# Designing a minibinder against an antirestriction protein

A methionine on a helix, with an isoleucine one turn away and a tyrosine one turn in the other direction, marks this site on an antirestriction protein from Hyphomonadaceae. Charged side chains and a glycine-rich loop lie nearby.

Target sequence: MSTDIITARLIPLSEREGFLPKHAGGTFIRYEMLTYALMDNACESYGGGLWRFYELSNGGFFMAPDIEETLDLVWPDNFFEGSMSAEAAGIGISLMAQSQMAFIADSQRFSESFHKLRDYALDHTEAGVIFRFID

Starting binder, 82 residues: DIDEEIREFFREALQNPDFRRLLRKMFRASFRSFLRIARERGGDDGLIEEIRAFLQMIAQGTATPDDFVEFYRRRFALYSVV

Here is the predicted structure of the unmutated complex.
Amino acid sequence: MSTDIITARLIPLSEREGFLPKHAGGTFIRYEMLTYALMDNACESYGGGLWRFYELSNGGFFMAPDIEETLDLVWPDNFFEGSMSAEAAGIGISLMAQSQMAFIADSQRFSESFHKLRDYALDHTEAGVIFRFID
Amino acid sequence: DIDEEIREFFREALQNPDFRRLLRKMFRASFRSFLRIARERGGDDGLIEEIRAFLQMIAQGTATPDDFVEFYRRRFALYSVV
């Protein structure tokens, strides 16, 4: 039947420096900048800023803008236009970034993290809009 | 070598005007968050001025790959003051 629920832990400030090297390895700067570029492309109103980092109980990870308001995203290649929370947008952007990094850098690492994040996103309250966004 | 990874990435990326615009957007918006963290964590005026100077280099398009290496080193110090 269903497996145990995958939980997300918000990374405290004291652990932030080690987070991306832990999950993205030696390519962490490329992953970080790819994430920002994807978000900037998807959201016209996106103005930059800090991101929250989340570690999943299954070993996956994602990051999301530290923004409380709903974001409007557009992704023409997927025929997507819709609204979602910053957390949901972060999950979608992180899935896209991990998918792209699997092709251009570290296939095994990022394929594994992608599938772990995808498993978490399937039970997210905004799963519908997330999966339409990354389609 | 982490420093060399950072240097090599920015050596290539800083030649792209679209990437420079993204950097200005990201670091301008992050400026207030960095200042808030520094003040809440007891950071001194020297650290705050270094952050301001780096953001000014980003805005002016004069930041070099070595400036980013130094910034990433100081990011740990900023968070560790807490």

The binder meets the site with helices 1, 2 and 4. Each step makes several swaps together in the reference, the best design so far, and is judged against it. However plausible they look, all structures and binding effects here are computed, not measured.

## Step 1: E5A and S80E

What happens when helix 1 loses a glutamate and helix 4 gains one?

Result: The pair is expected to reduce affinity. Binder Glu5 only grazes target Gly26 and Ile29, and alanine makes no lasting contact. Binder Ser80 has no stable partner, while Glu80 lies near target Glu17, where like charges may repel. The starting design remains the reference.

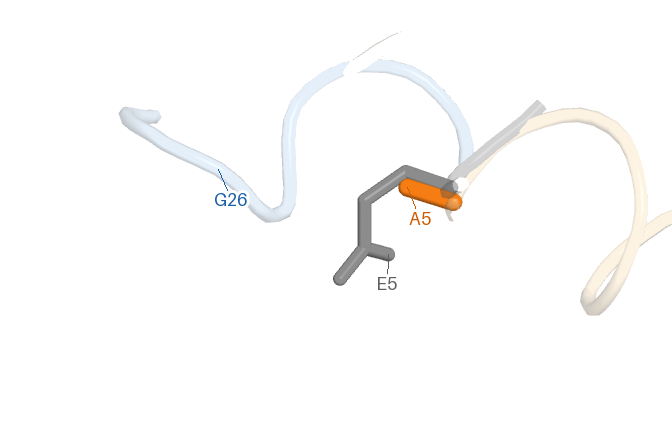
E5A near target Gly26, with the old side chain gray, the new one orange and the target blue. Only one of the repeated predictions is pictured each time, with dashes for its possible hydrogen bonds; the description keeps to bonds found in a majority of the models.

## Step 2: K25Y, M26T, R41V and R75N

How do three swaps in helix 2 and one in helix 4 fare?

Result: They are predicted to impair binding severely, leaving no reliable pose. In the reference, binder Lys25 and Arg75 form salt bridges with target Asp40 and Glu32, which neutral replacements cannot do. Binder Met26 rests on target Tyr36, Tyr46 and Gly48, while Arg41 hardly reaches the target. Lost charge pairing may contribute.

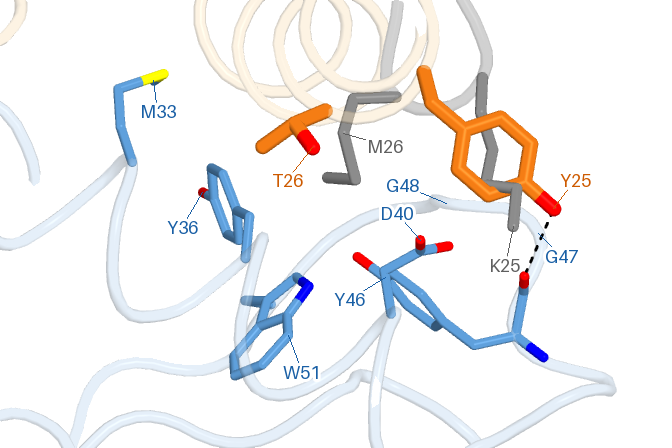
K25Y and M26T beside target Tyr36, Asp40 and Tyr46.

## Step 3: F9I and R36K

What follows from trading a ring for a branched chain, and arginine for lysine?

Result: This variant is predicted to bind far worse, and its placement is uncertain. Binder Phe9 covers target Ile29, Arg30 and Met33, whereas binder Arg36 only brushes target Leu50. Isoleucine may be too small to replace the ring, though neither swap is tested alone.

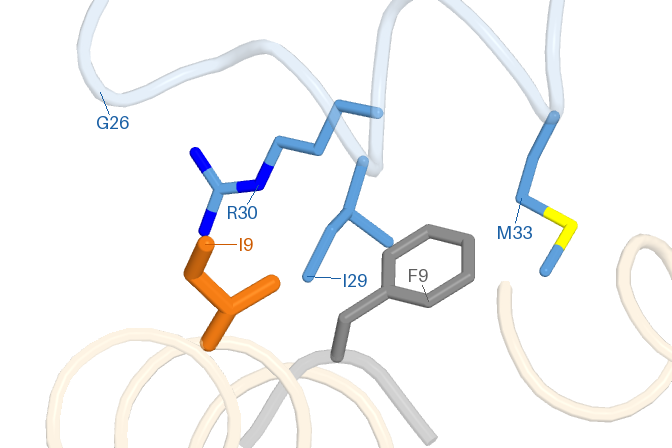
F9I beside target Ile29, Arg30 and Met33.

## Step 4: I37L and R73L

What do two leucines do at positions with little target contact?

Result: Together they are expected to enhance affinity, and they enter the reference. Binder Ile37 skims target Leu13 and Leu50, but neither new leucine holds a contact. Elsewhere, binder Leu23 now meets target Met33, binder Phe34 meets target Leu50, and binder Tyr72 hydrogen-bonds to target Glu32. The benefit may be indirect, perhaps through how the helices settle.

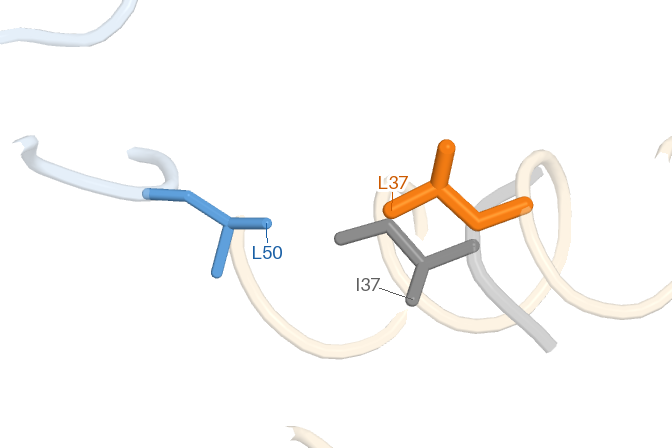
I37L near target Leu50, with the old binder laid onto the new pose.

## Step 5: A29N and F76Y

How does the interface respond to an added amide and hydroxyl?

Result: The combination is predicted to be very harmful. Binder Ala29 lies against target Gly48, whereas Asn29 hydrogen-bonds to the backbone of target Gly47. Binder Phe76 rests on target Arg16 and Glu17, but Tyr76 sits on target Phe28 instead. The binder also loses packing on target Met33, Tyr46 and Arg16 while gaining some on Leu13, suggesting a less favorable seating.

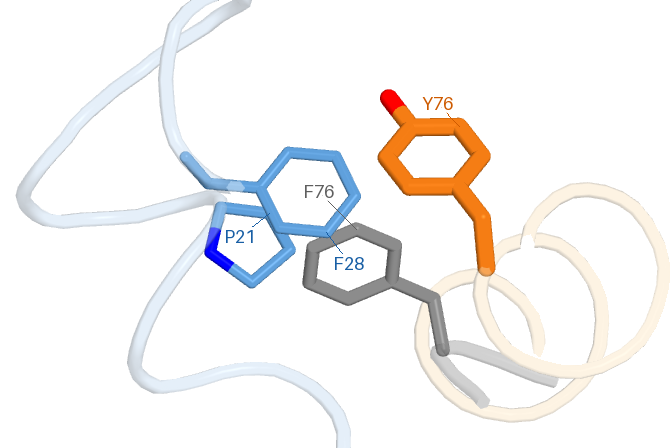
F76Y near target Pro21 and Phe28, with the old binder laid onto the new pose.

## Step 6: L22F, A29G, S30T and Y79L

What comes of resizing four side chains across helices 2 and 4?

Result: The set is predicted to improve binding and is carried forward. Binder Phe22 covers target Tyr36, Ala37 and Asp40 as leucine did, and binder Leu79 keeps tyrosine's contacts with target Leu13, Arg16 and Leu50. Binder Gly29 touches the glycine-rich loop more lightly than alanine, while Thr30 turns serine's faint contact into a hydrogen bond with the backbone of target Gly49.

Binder Met26 also gains packing on target Asp40, although Leu23 loses its packing and Lys25 and Arg75 lose hydrogen bonds. A broader ring and a better fit to the loop could both help, but the credit cannot be divided.

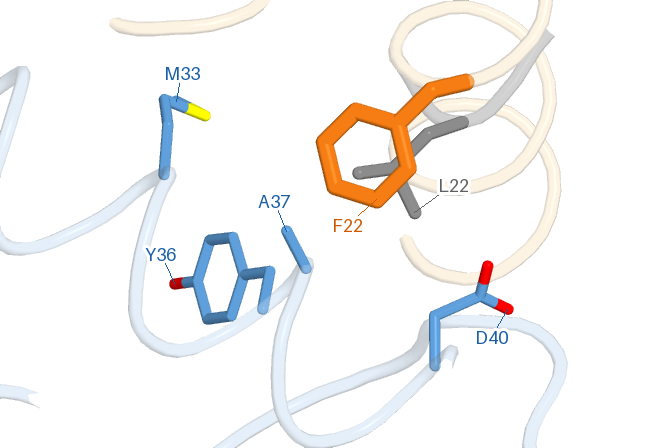
L22F beside target Tyr36, Ala37 and Asp40.

## Step 7: I6T, F9R, F34H and L79V

What if three hydrophobic residues turn polar and a fourth shrinks?

Result: Affinity is expected to fall sharply, with no dependable pose. In the reference, binder Ile6 and Phe9 cover the patch around target Ile29, while binder Phe34 and Leu79 share target Leu50. Both nonpolar patches probably lose cover, and binder Arg9 could repel target Arg30.

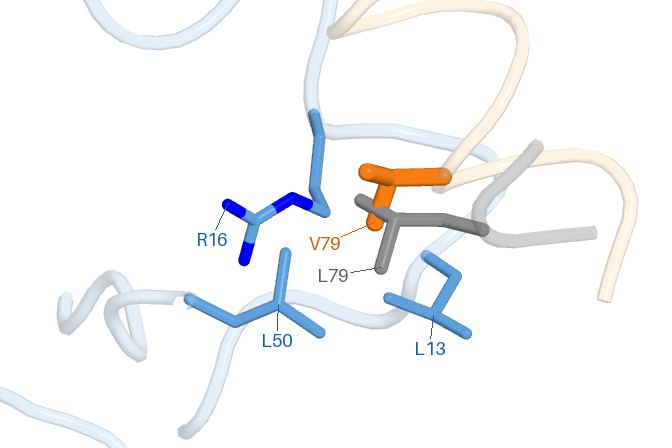
L79V beside target Leu13, Arg16 and Leu50.

## Step 8: L37I and F76V

How do two beta-branched side chains compare with the reference?

Result: They are predicted to diminish binding. Either residue at binder position 37 just grazes target Leu50. Binder Val76 loses the ring's contact with target Arg16 and Glu17, presumably because it is too short. That is the visible change, although undoing I37L may matter too.

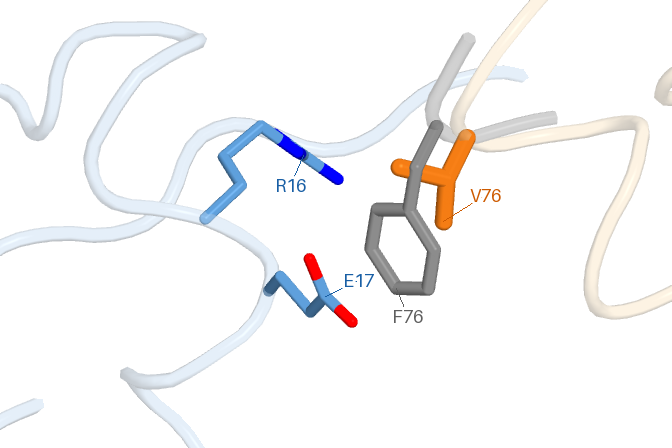
F76V beside target Arg16 and Glu17.

## Step 9: E5K, F9E, F10L and F76W

What is the effect of altering three phenylalanines and reversing a charge?

Result: The design is predicted to bind much worse and cannot be placed with confidence. Binder Glu5 is peripheral, but Phe9 and Phe10 both rest on target Ile29, so glutamate and leucine may cover it poorly. Tryptophan might also crowd the place of binder Phe76 against target Arg16 and Glu17.

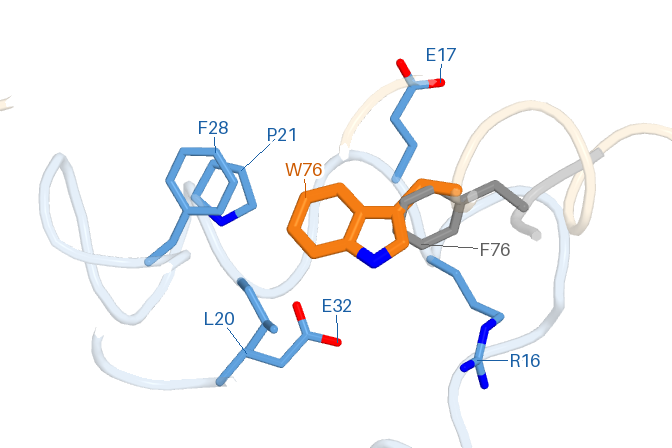
F76W near target Arg16, Glu17 and Phe28.

## Step 10: F22I and L79F

What happens when helix 2 gives up a ring and helix 4 gains one?

Result: The exchange is predicted to impair binding greatly. Binder Ile22 still meets target Tyr36, Ala37 and Asp40, and binder Phe79 still meets target Leu13, Arg16 and Leu50. Binder Glu12 loses its salt bridge to target Arg30, but binder Arg21 gains one to target Asp40. These and other mixed changes do not explain so large a drop.

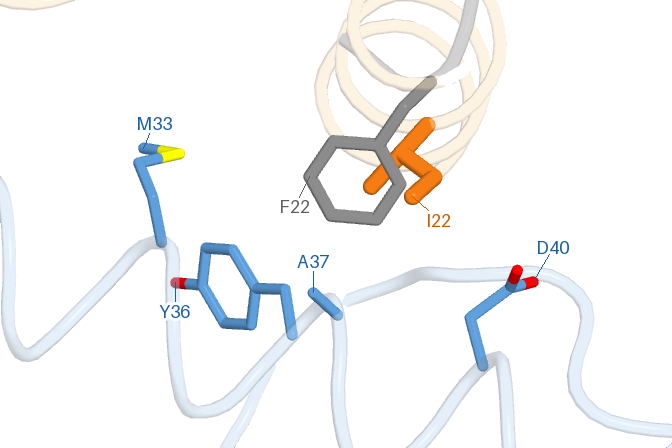
F22I beside target Tyr36, Ala37 and Asp40.

## Step 11: F10L, M26Y, F34Y and R75K

How do two tyrosines, a leucine and a lysine fare together?

Result: They are expected to reduce affinity substantially, and no trustworthy pose emerges. Binder Met26 fits among target Tyr36, Asp40, Tyr46 and Gly48, where a rigid ring may not. The other swaps alter the binder's partners for target Ile29, Leu50 and Glu32, so the cause remains open.

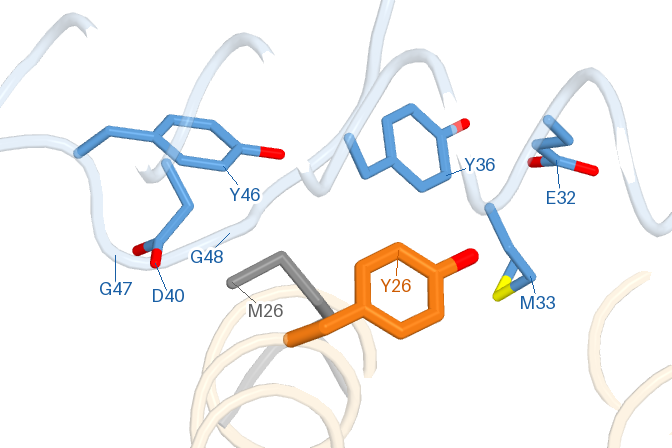
M26Y among target Tyr36, Asp40, Tyr46 and Gly48.

## Step 12: Y72F and R75Q

What if helix 4 loses a hydroxyl and a positive charge?

Result: This pair is predicted to be strongly harmful. Binder Phe72 keeps tyrosine's packing on target Ile29, Glu32 and Met33 but cannot hydrogen-bond to Glu32. Binder Gln75 loses arginine's salt bridge to the same glutamate. Although binder Lys25 regains a backbone hydrogen bond to target Tyr46, leaving Glu32 without these partners probably costs more.

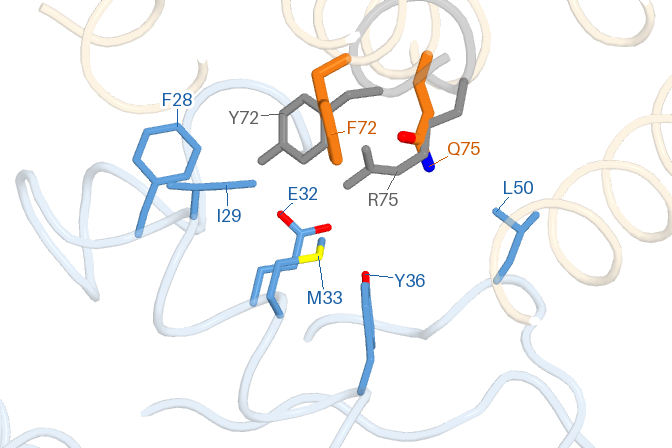
Y72F and R75Q around target Ile29, Glu32 and Met33.

## Step 13: L23F and L37K

What do a ring and a charge do at two lightly touching positions?

Result: The swaps are predicted to diminish binding markedly. Binder Phe23 now presses on target Met33, while binder Lys37 lies on target Leu50 and pairs with target Asp66. Binder Phe76 also reaches target Phe53, but the bridge from binder Glu12 to target Arg30 disappears. Added contacts need not mean a better overall fit.

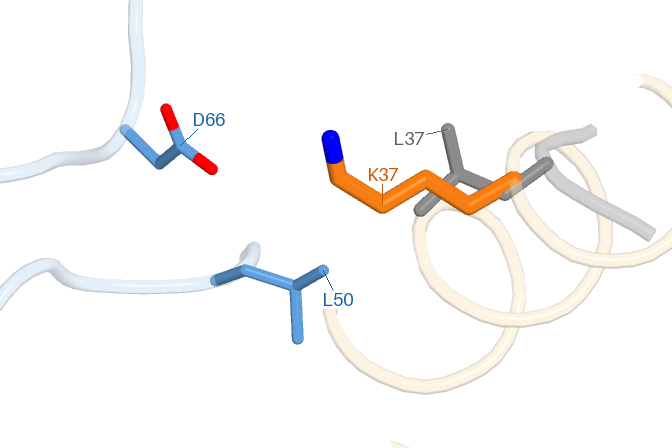
L37K beside target Leu50 and Asp66.

## Step 14: F22Y and F76M

How does one phenylalanine becoming tyrosine, and another methionine, affect the design?

Result: It is predicted to bind far worse. Binder Tyr22 keeps its packing and adds hydrogen bonds to the backbone of target Tyr36 and Ala37, while binder Met76 retains target Arg16 and Glu17. However, binder Met26 leaves target Asp40, Tyr46 and Gly48 for Met33, which may loosen the hold on the loop.

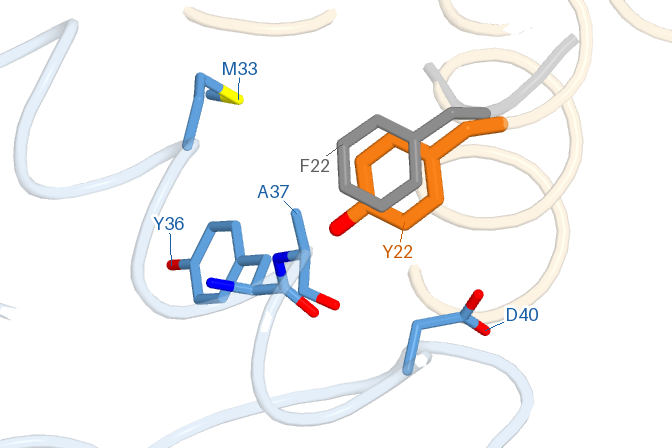
F22Y beside target Tyr36, Ala37 and Asp40.

## Step 15: S33Y and S80Y

What follows when two serines become tyrosines?

Result: A large loss of affinity is expected. Binder Tyr33 touches target Leu50, as serine does. Binder Tyr80 turns a glancing contact into packing on target Leu13 and Ser14, with a hydrogen bond to the Leu13 backbone. The salt bridge to target Arg30 is lost, so the extra bulk may shift the binder.

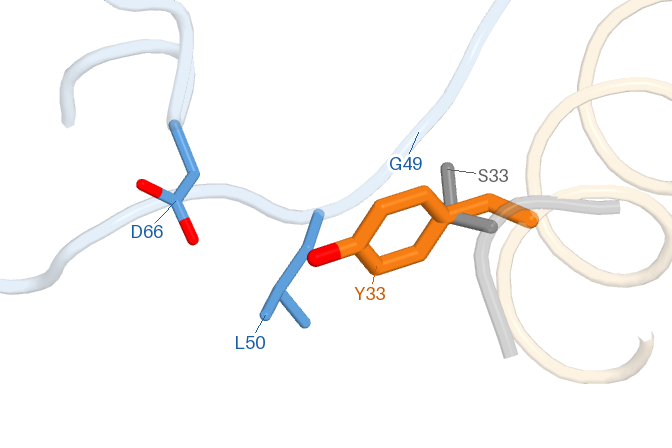
S33Y near target Gly49, Leu50 and Asp66.

## Step 16: E12P, K25S, F34M and S80D

How does a set that includes a proline in helix 1 fare?

Result: It is predicted to impair binding heavily. Binder Pro12 and Ser25 give up the salt bridges to target Arg30 and Asp40, and proline may distort its helix. Binder Met34 only skims target Leu50, and Asp80 stays peripheral. Binder Ile6 also leaves target Phe28, and binder Tyr72 leaves target Glu32, so the cost is probably shared.

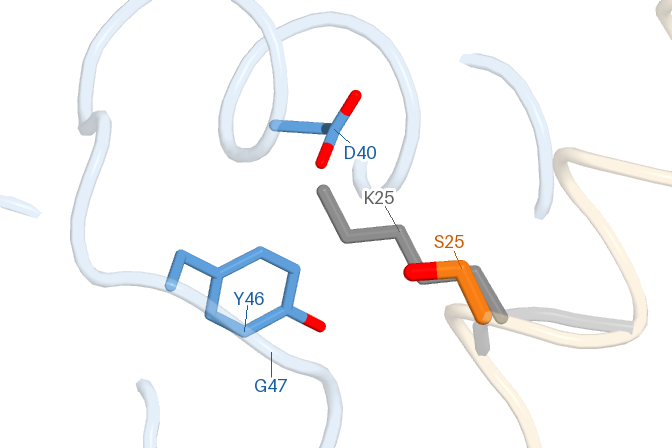
K25S near target Asp40, Tyr46 and Gly47.

## Step 17: K25Y and M26V

What happens when only these two neighbors in helix 2 change?

Result: The outcome is predicted to be highly harmful, with the pose unresolved. Tyrosine lacks the charge that binder Lys25 offers target Asp40, and valine lacks the reach of binder Met26 toward target Tyr36 and Tyr46. As in step 2, either loss could be responsible.

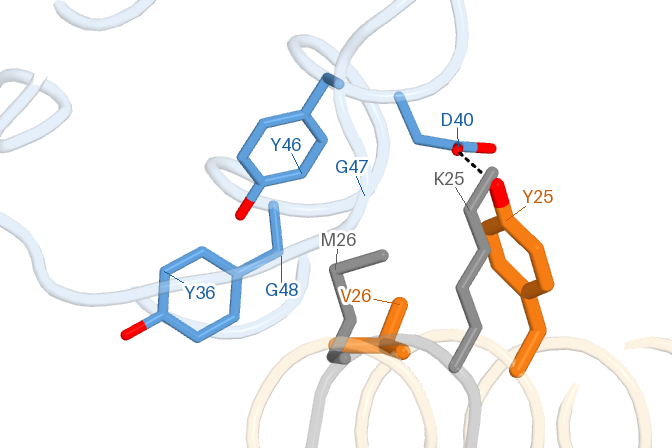
K25Y and M26V beside target Tyr36, Asp40 and Tyr46.

## Step 18: I2N and F34L

What do an amide near the binder's N-terminus and a leucine in helix 2 bring?

Result: They are predicted to boost binding, and both are kept. Binder Asn2 lies on target Phe28 as isoleucine did, and binder Leu34 takes over phenylalanine's contact with target Leu50. With the partners unchanged, the contacts do not explain the gain.

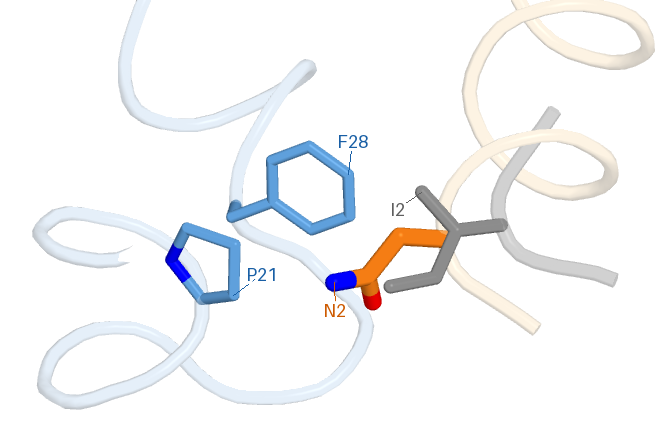
I2N near target Pro21 and Phe28.

## The final design

The best design comes from step 18 and carries I2N, L22F, A29G, S30T, F34L, I37L, R73L and Y79L. It is predicted to bind far better than the start, with a confidently modelled interface.

Final sequence: DNDEEIREFFREALQNPDFRRFLRKMFRGTFRSLLRLARERGGDDGLIEEIRAFLQMIAQGTATPDDFVEFYLRRFALLSVV

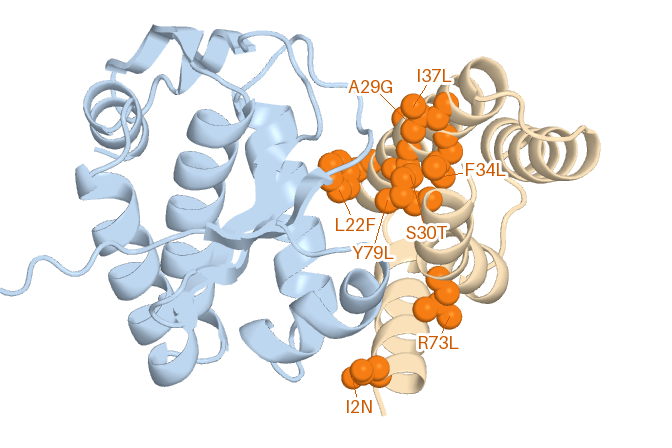
The final complex, with the target pale blue, the binder pale orange and side chains that differ from the start as orange spheres.

## What this target wants

Because swaps come in groups, the preference at any one position is an inference. The predictions favor hydrophobic cover for the patch around target Ile29 and Met33, supplied by binder Ile6, Phe9, Phe10 and Tyr72. They favor Phe22 and flexible Met26 against target Tyr36, with small Gly29 and hydrogen-bonding Thr30 along the glycine-rich loop. Binder leucines at 34 and 79 suit target Leu50, and binder Phe76 suits target Arg16 and Glu17.

The favored designs also keep complementary charges: binder Glu12 for target Arg30, binder Lys25 for target Asp40, and binder Arg75, joined by the Tyr72 hydroxyl, for target Glu32.

The predictions argue against stripping these polar partners, replacing binder Phe9, Met26 or Phe76, placing an acid near target Glu17, or enlarging binder Ser33 and Ser80 together. They favor preserving the existing fit over adding contacts at its expense.